# Reshaping a minibinder against a GHKL domain

The surface covered by this binder lay mostly on the β-strands of a GHKL domain-containing protein from Bacillota. It offered aromatic and aliphatic side chains to pack against, interspersed with charged and polar groups.

Target sequence: MRGWRHDYHTHIQTVKAYLALNQIKEANNFLQELEQDLVKVDSYVKSGNLMLDAILNSKISLADNKNIYVKCKANLPENISISDIDLCVILGNILDNAIEACEKIDENKRFIRIYISTLKNQLYISVQNSAKEELGFNEKNYITTKRGNHGLGMKRVKILVDKYEGYLNLQNEPGIFASEITIPLQ

Starting binder: DSDEEWFKWMKRRIKRLQKELKELKKKSPNSREYRRVLILLIFILPMFKEWTDDDDDIKMADKIMKEL

A model of the two together, with the target as the first chain:
Amino acid sequence: MRGWRHDYHTHIQTVKAYLALNQIKEANNFLQELEQDLVKVDSYVKSGNLMLDAILNSKISLADNKNIYVKCKANLPENISISDIDLCVILGNILDNAIEACEKIDENKRFIRIYISTLKNQLYISVQNSAKEELGFNEKNYITTKRGNHGLGMKRVKILVDKYEGYLNLQNEPGIFASEITIPLQ
Amino acid sequence: DSDEEWFKWMKRRIKRLQKELKELKKKSPNSREYRRVLILLIFILPMFKEWTDDDDDIKMADKIMKEL
């Protein structure tokens, strides 16, 4: 596999060649390609689960396009007792909620923090995001007060978490919302 | 600044959960609620440590972990 650091000198020589030939557009295009490759390497999530990596990287890319600051740390064994499809439904719906909540606030305040790990035969998923300041979650159940597809997605998350005898914790405070899941692994 | 608010929020939340755990341990140590808060703290403290660069925050998280 070709590494960016291993090809550093070759890339430099390629740019120098374009500039020496007065091919400024070609030099710029080459630099743009290198920048794209560098961003992919730096932001690519490798958690240990291919399906999780695919959904995480897709949603992180979508969030980046919406000017959302994303931090993600995800580590999983390759094989866990939760089906890949169910995991994708859980994560997809939680991340869609986080992105939607971020879209409702100023761009300079948008963040999502994603943490996925295992410890003592428990899977932990945490998605924390910025949100509007509003009266707390205490006044309304987030799942039961939502309307449309957004509310249906969190109902599916609750059903799937219950299927695996897990726990879904929703925490709402002024400016920050957290969706946290623990699921026992077999 | 969004990071600063998140760290303030997380520190408050960790303290709140620590207090809740102590109360549940006295009143209902075999309850599902006690286990849920304990499991949350077991995951939240390492997560917080991975995100912070502040040595005082790391020391606080480590101290609470030892008391669990």

Nothing was tested at the bench, so every structure and every change in binding described here was a computed prediction.

The binder had 68 residues, and every residue named with a higher number belongs to the target. On the binder's first helix, Trp6 lay against target Phe111 and Arg113, while Trp9 lay near Glu173 and Ile176. The second helix reached from target Tyr167 across Tyr115 to Lys73. Each round altered the baseline, the best design up to that point.

## Round 1: Trp9Ile, Arg13Gln, Glu50Ala, Trp51Phe

The binder with Trp9Ile, Arg13Gln, Glu50Ala and Trp51Phe was predicted to bind far less avidly than the baseline. Ile9 kept only Ile176, losing the indole's hydrogen bond to target Glu173. Gln13 and Ala50 gave up salt bridges to Glu180 and Lys73, and Phe51 shifted from Lys71 and Cys72 toward Tyr115. No single replacement could be blamed.

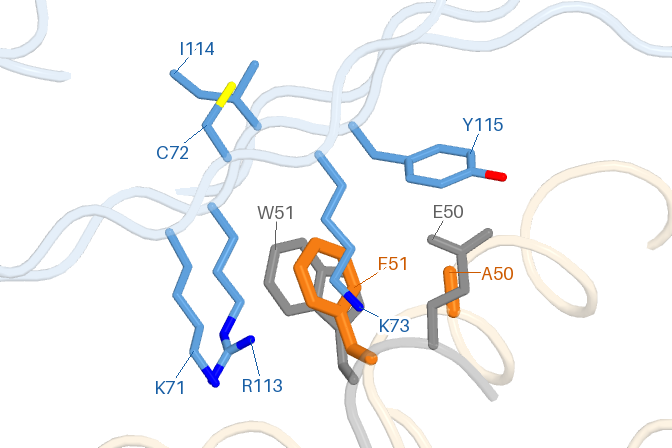
Trp51Phe and Glu50Ala by target Lys73 and Tyr115, with old side chains gray, new ones orange and target residues blue. In every panel, a dashed line is a polar contact in that particular model; some don't hold up in repeat predictions, and the text doesn't count them.

## Round 2: Arg36Gln

The modelled interaction of the Arg36Gln variant kept about the strength of the baseline, which stayed in place. Both side chains packed against target Tyr167, suggesting that this second-helix contact needed no positive charge.

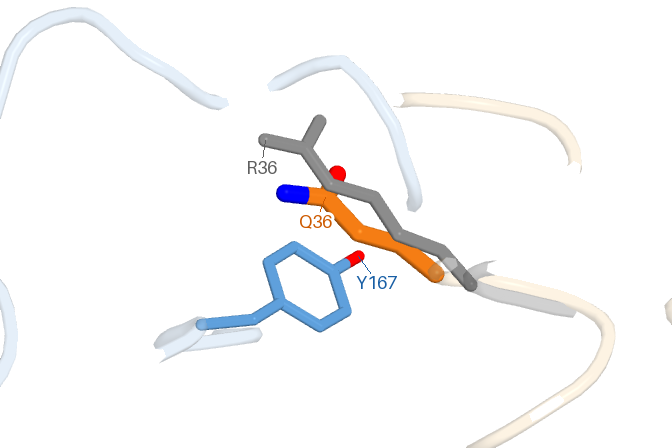
Arg36Gln beside target Tyr167.

## Round 3: Trp6Phe

Trp6Phe made for a looser predicted binder than the baseline. Phenylalanine still touched target Phe111, Arg113 and Gln128, but lacked the indole NH that had hydrogen-bonded to Gln128. That bond, or the broader ring, probably mattered.

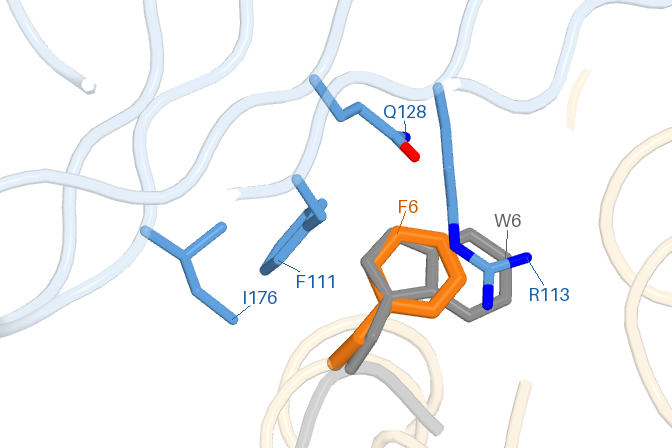
Trp6Phe among target Phe111, Arg113 and Gln128.

## Round 4: Trp9Ile, Ile44Lys, Trp51Phe

With Trp9Ile, Ile44Lys and Trp51Phe, the binder was expected to hold the target much less avidly than the baseline. Lys44 formed a salt bridge to target Glu180, but binder Arg13 lost its own. Ile9 again lacked the hydrogen bond to Glu173, while Phe51 traded Cys72 for Arg113 and Tyr115.

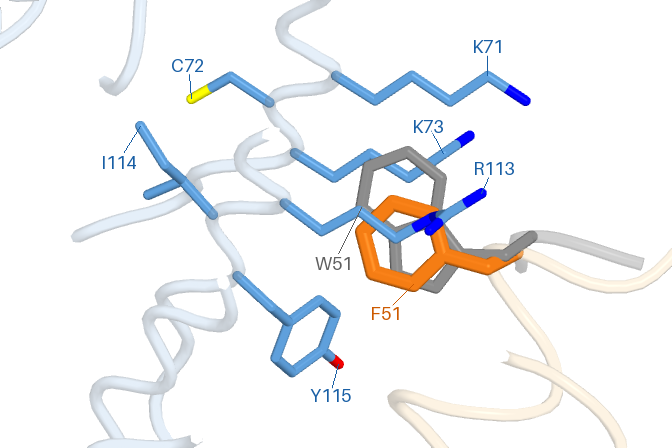
Trp51Phe near target Lys71, Lys73, Arg113 and Tyr115.

## Round 5: Trp6Asp, Arg13Glu, Glu50Lys

The interaction of the Trp6Asp, Arg13Glu and Glu50Lys variant lost much of the baseline's computed strength. No reliable bound arrangement emerged. Plausibly, removing the indole and placing like charges together, Glu13 by target Glu180 and Lys50 by target Lys73, disrupted the fit.

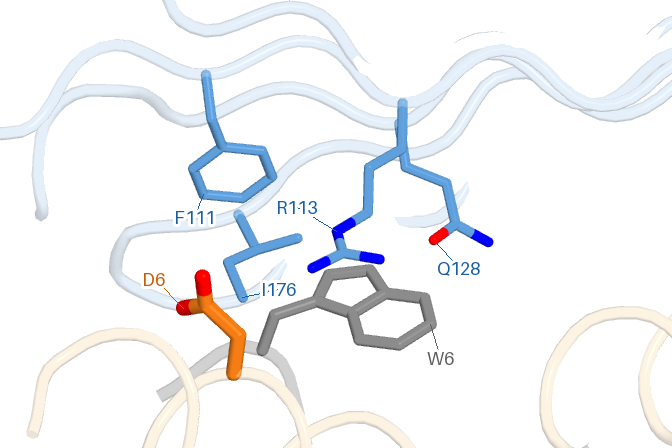
Trp6Asp near target Phe111 and Arg113, with the variant overlaid on the earlier design's pose.

## Round 6: Ser2Phe, Arg16Lys, Met47Phe

Ser2Phe, Arg16Lys and Met47Phe gave a far looser binder than the baseline in the prediction. Phe2 extended serine's contact with target Phe111 to Tyr69, Asn108 and Lys109, but binder Trp6 lost packing against Phe111 and Gln128. The shorter Lys16 lost arginine's salt bridge to Glu173, and Phe47 rested on Tyr115 as methionine had.

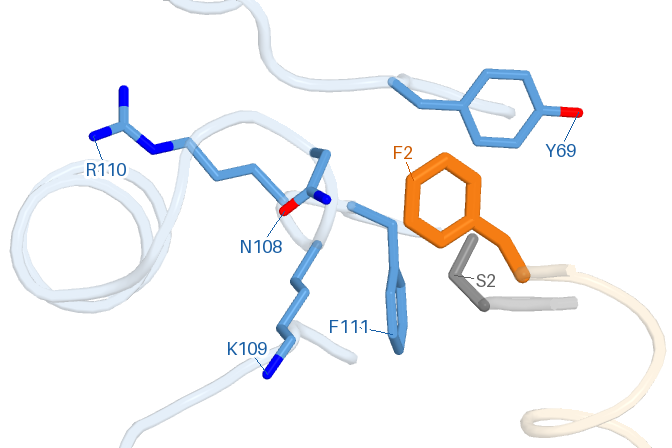
Ser2Phe beside target Tyr69, Asn108, Lys109 and Phe111.

## Round 7: Arg16Leu, Met47Leu, Glu50Asp

The binder carrying Arg16Leu, Met47Leu and Glu50Asp was predicted to bind far less avidly than the baseline. Its placement was too uncertain to assign contacts. Leucine could not replace Arg16's salt bridge to target Glu173, and both other replacements altered side chains lying on Tyr115, but the cause remained open.

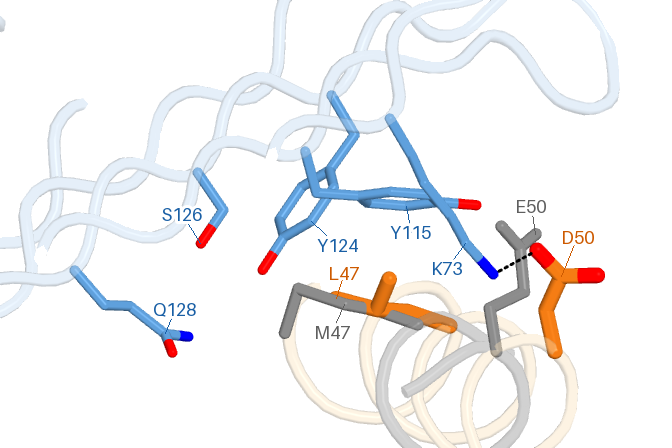
Met47Leu and Glu50Asp with target Lys73, Tyr115 and Tyr124.

## Round 8: Phe7Ile, Leu40Gln, Phe43Trp

The modelled interaction weakened sharply against the baseline with Phe7Ile, Leu40Gln and Phe43Trp. Ile7 lost a marginal contact with target Arg113, and polar Gln40 gave up leucine's packing on Glu180. Trp43 stayed against Leu119, Gln122 and Tyr124 while trading Thr118 for Thr182, so a bigger ring did not rescue the combination.

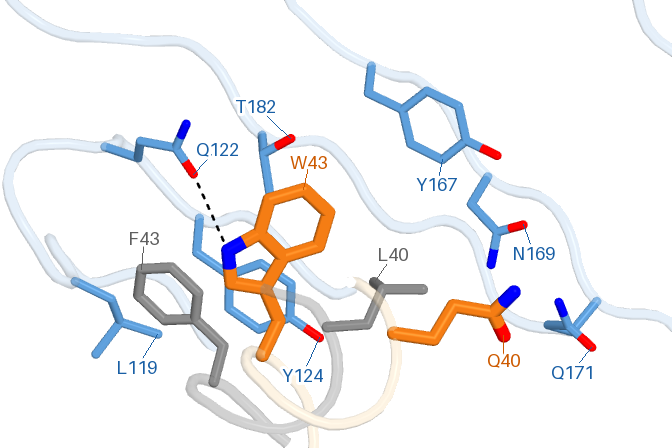
Phe43Trp and Leu40Gln near target Leu119, Tyr124 and Asn169.

## Round 9: Trp6Tyr, Ile39His, Met47Val

Trp6Tyr, Ile39His and Met47Val left the predicted binding far looser than the baseline's. The variant found no dependable pose. The original side chains had packed on target Phe111, Thr182 and Tyr115, respectively, and disturbing these separate patches together may have been too much.

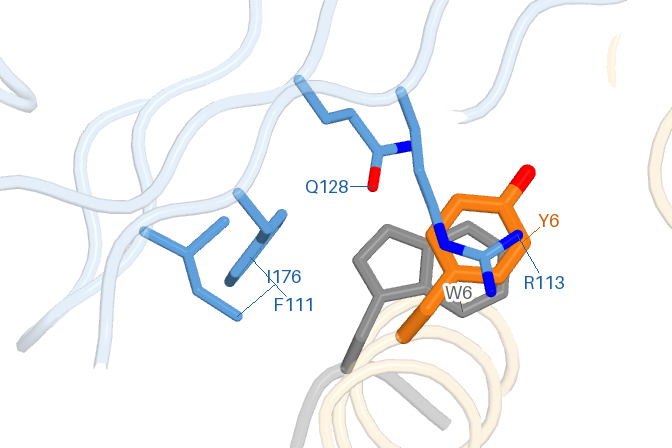
Trp6Tyr with target Phe111, Arg113 and Gln128.

## Round 10: Glu50Ala

The binder with Glu50Ala alone was expected to bind more avidly than the baseline, and became the new baseline. Alanine kept the packing on target Tyr115 but lost the hydrogen bond to it and the contacts with Lys73, salt bridge included. Binder Met47 gained Tyr124.

These contacts did not readily explain the gain. Possibly glutamate's polar bonds had not repaid the cost of shedding water, and alanine also favors helices.

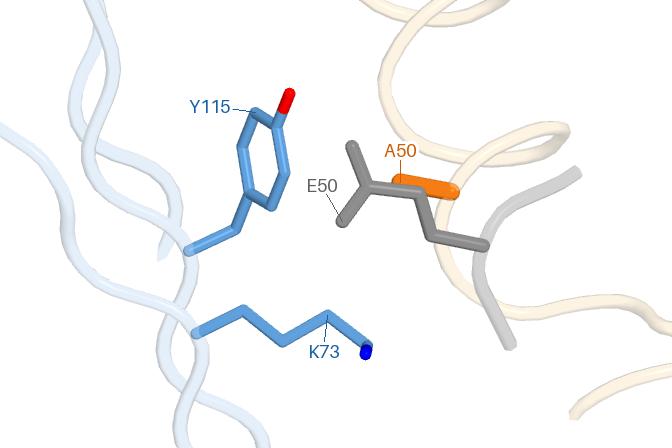
Glu50Ala beside target Lys73 and Tyr115.

## Round 11: Arg13Gln, Ile44Leu, Pro46Ile, Ala50Asn

With Arg13Gln, Ile44Leu, Pro46Ile and Ala50Asn, the interaction roughly kept the baseline's computed strength, and none was adopted. Gln13 swapped the Glu180 salt bridge for a hydrogen bond to target Glu173, whose ionic partner changed from binder Arg16 to Arg12. Asn50 hydrogen-bonded to Tyr115, while positions 44 and 46 still only grazed the target.

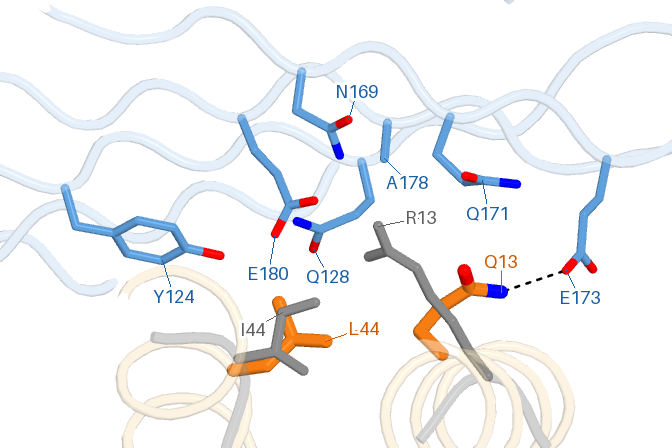
Arg13Gln and Ile44Leu near target Tyr124, Glu173 and Glu180.

## Round 12: Arg13Tyr, Arg16Tyr, Leu40Ile, Met47Gln

Arg13Tyr, Arg16Tyr, Leu40Ile and Met47Gln produced a looser modelled binder than the baseline. Tyr13 hydrogen-bonded to target Asn169 and Glu180, Gln47 did so to Tyr124 and Gln128, and Ile40 packed on Tyr167 and Asn169. Tyr16 made no lasting contact. The gains apparently did not offset losing both arginines' salt bridges to this acidic patch.

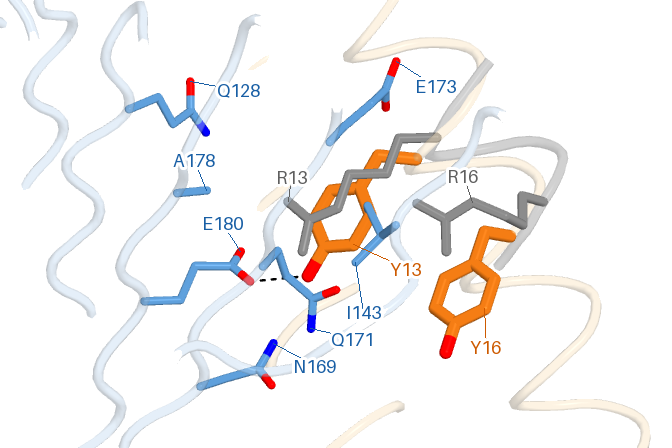
Arg13Tyr and Arg16Tyr near target Asn169, Glu173 and Glu180.

## Round 13: Asp3Pro, Trp6Gln, Met10Leu

The binder with Asp3Pro, Trp6Gln and Met10Leu was predicted to bind much less avidly than the baseline. Pro3 lost aspartate's hydrogen bond to target Tyr69 and its salt bridges to Lys71 and Arg113. Gln6 hydrogen-bonded to Arg113 instead of Gln128 and offered no ring to pack against it. Position 10 remained peripheral.

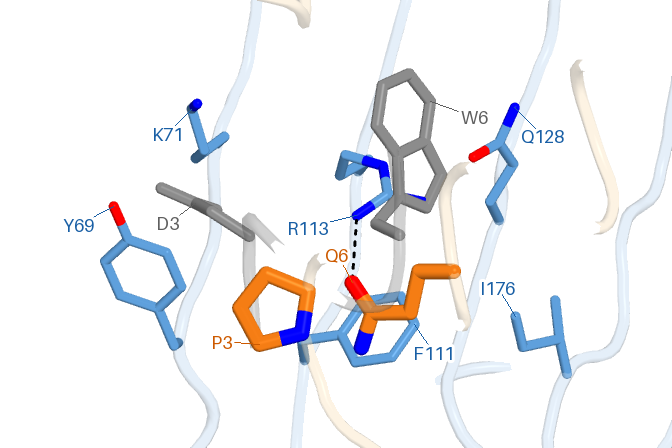
Trp6Gln and Asp3Pro near target Tyr69, Lys71, Phe111 and Arg113.

## Round 14: Trp6Ser, Met47Asp, Trp51Phe, Asp62Asn

The computed interaction of the Trp6Ser, Met47Asp, Trp51Phe and Asp62Asn variant fell far below the baseline's strength. Ser6 kept a hydrogen bond to target Gln128 but lost the packing on Arg113, hinting that the bond alone was insufficient. Asp47 formed a salt bridge to Arg113 as binder Asp3 lost its own. Phe51 added Arg113 and Tyr115, while position 62, on the third helix, made no steady contact.

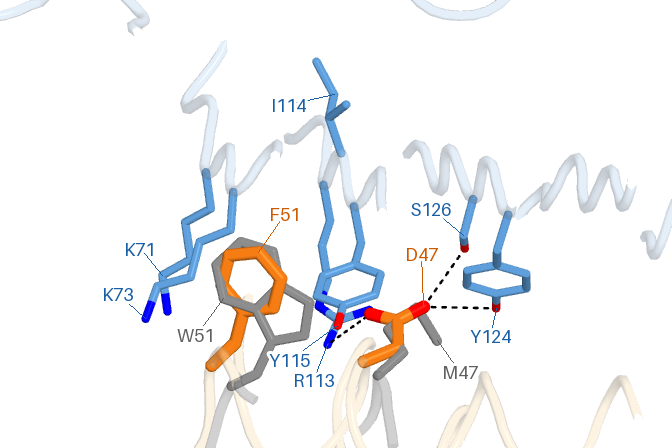
Trp51Phe and Met47Asp near target Arg113, Tyr115 and Tyr124.

## Round 15: Ile44Arg, Pro46Asn, Met47Ala

Ile44Arg, Pro46Asn and Met47Ala made a tighter predicted binder than the baseline, and all were carried forward. Where isoleucine had only brushed target Glu180, Arg44 packed against it and formed a salt bridge. Unlike in round 4, binder Arg13 kept its bridge too. Ala47 retained Tyr115 but released Tyr124, and Asn46 stayed marginal, though removing proline may have steadied the helix. Their separate contributions were not resolved.

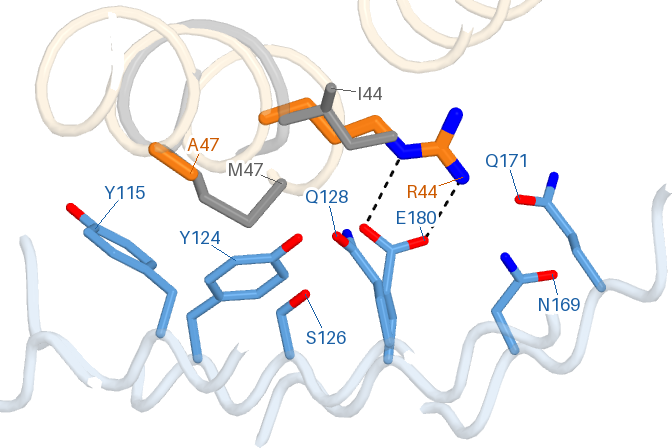
Met47Ala and Ile44Arg near target Tyr115, Tyr124 and Glu180.

## Round 16: Arg13Gln

The binder with Arg13Gln was expected to bind about as avidly as the baseline, which was retained. Glutamine kept the hydrogen bond to target Gln171, added one to Glu173 and lost the Glu180 salt bridge. A neutral hydrogen-bonding side chain seemed sufficient here.

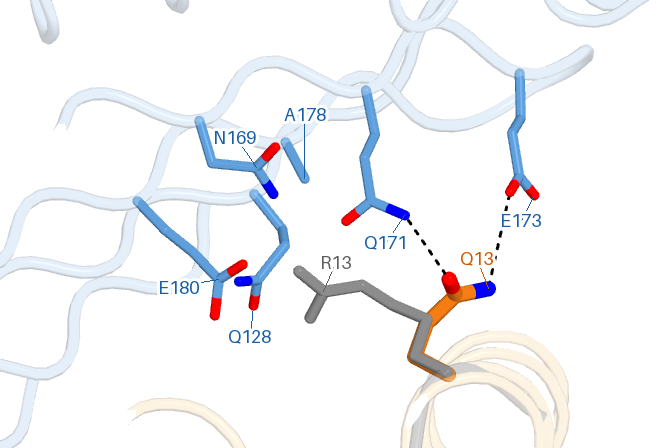
Arg13Gln among target Gln171, Glu173 and Glu180.

## Round 17: Ser2Phe, Phe43Gly, Asn46Glu, Trp51Phe

The modelled interaction of the Ser2Phe, Phe43Gly, Asn46Glu and Trp51Phe variant gained strength over the baseline, and all four were kept. Phe2 packed on target Tyr69, Lys109, Arg110 and Phe111, where serine had lacked steady contact, though binder Trp6 again lost some packing. Gly43 surrendered the ring's contacts around Leu119 and Tyr124, while Glu46 settled onto Tyr115 and Leu119. Phe51 added Arg113 and Tyr115.

Ser2Phe and Trp51Phe had both appeared in weaker variants, so the credit belonged only to the combination.

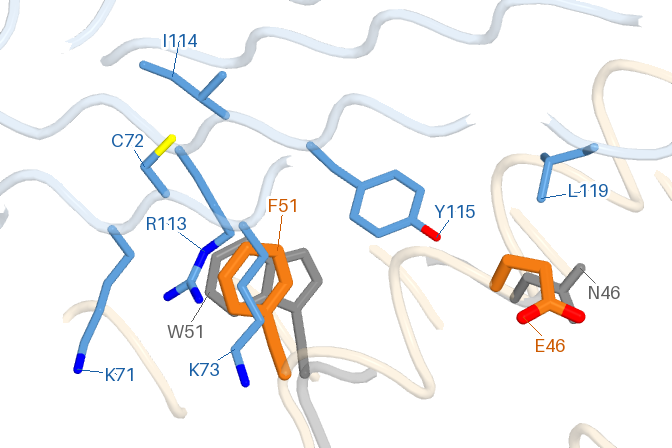
Trp51Phe and Asn46Glu near target Lys73, Arg113, Tyr115 and Leu119.

## The resulting design

The round 17 variant was the best overall, with a confidently modelled interface and far stronger predicted binding than the start. It carried Ser2Phe, Phe43Gly, Ile44Arg, Pro46Glu, Met47Ala, Glu50Ala and Trp51Phe.

Final binder: DFDEEWFKWMKRRIKRLQKELKELKKKSPNSREYRRVLILLIGRLEAFKAFTDDDDDIKMADKIMKEL

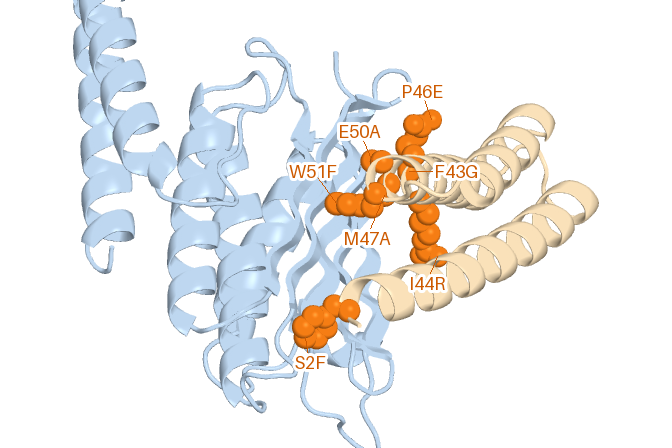
The whole final complex, with the target pale blue, the binder pale orange and side chains that differ from the start as orange spheres.

## What the predictions favored

On the binder's first helix, the predictions favored Trp6 packing on target Arg113 and hydrogen-bonding to Gln128, and Trp9 spanning Glu173 and Ile176. Every variant lacking either fared worse, although only Trp6Phe was tested alone. The best design also matched charges, with Asp3 facing target Arg113, Arg12 and Arg16 facing Glu173, and Arg44 facing Glu180. Positions 13 and 36 accepted arginine or glutamine.

On the second helix, small side chains were favored against target Tyr115, most clearly Ala50 and, within a group, Ala47. Ile39 and Leu40 supplied nonpolar packing, while phenylalanines at 2 and 51 covered target Tyr69 and the Lys71 to Lys73 strand, with support only in combination.

The predictions argued against shrinking Trp6 or Trp9 and, less directly, against removing Arg16 or placing like charges opposite target Glu180 and Lys73. Extra polar bonds alone did not guarantee tighter predicted binding.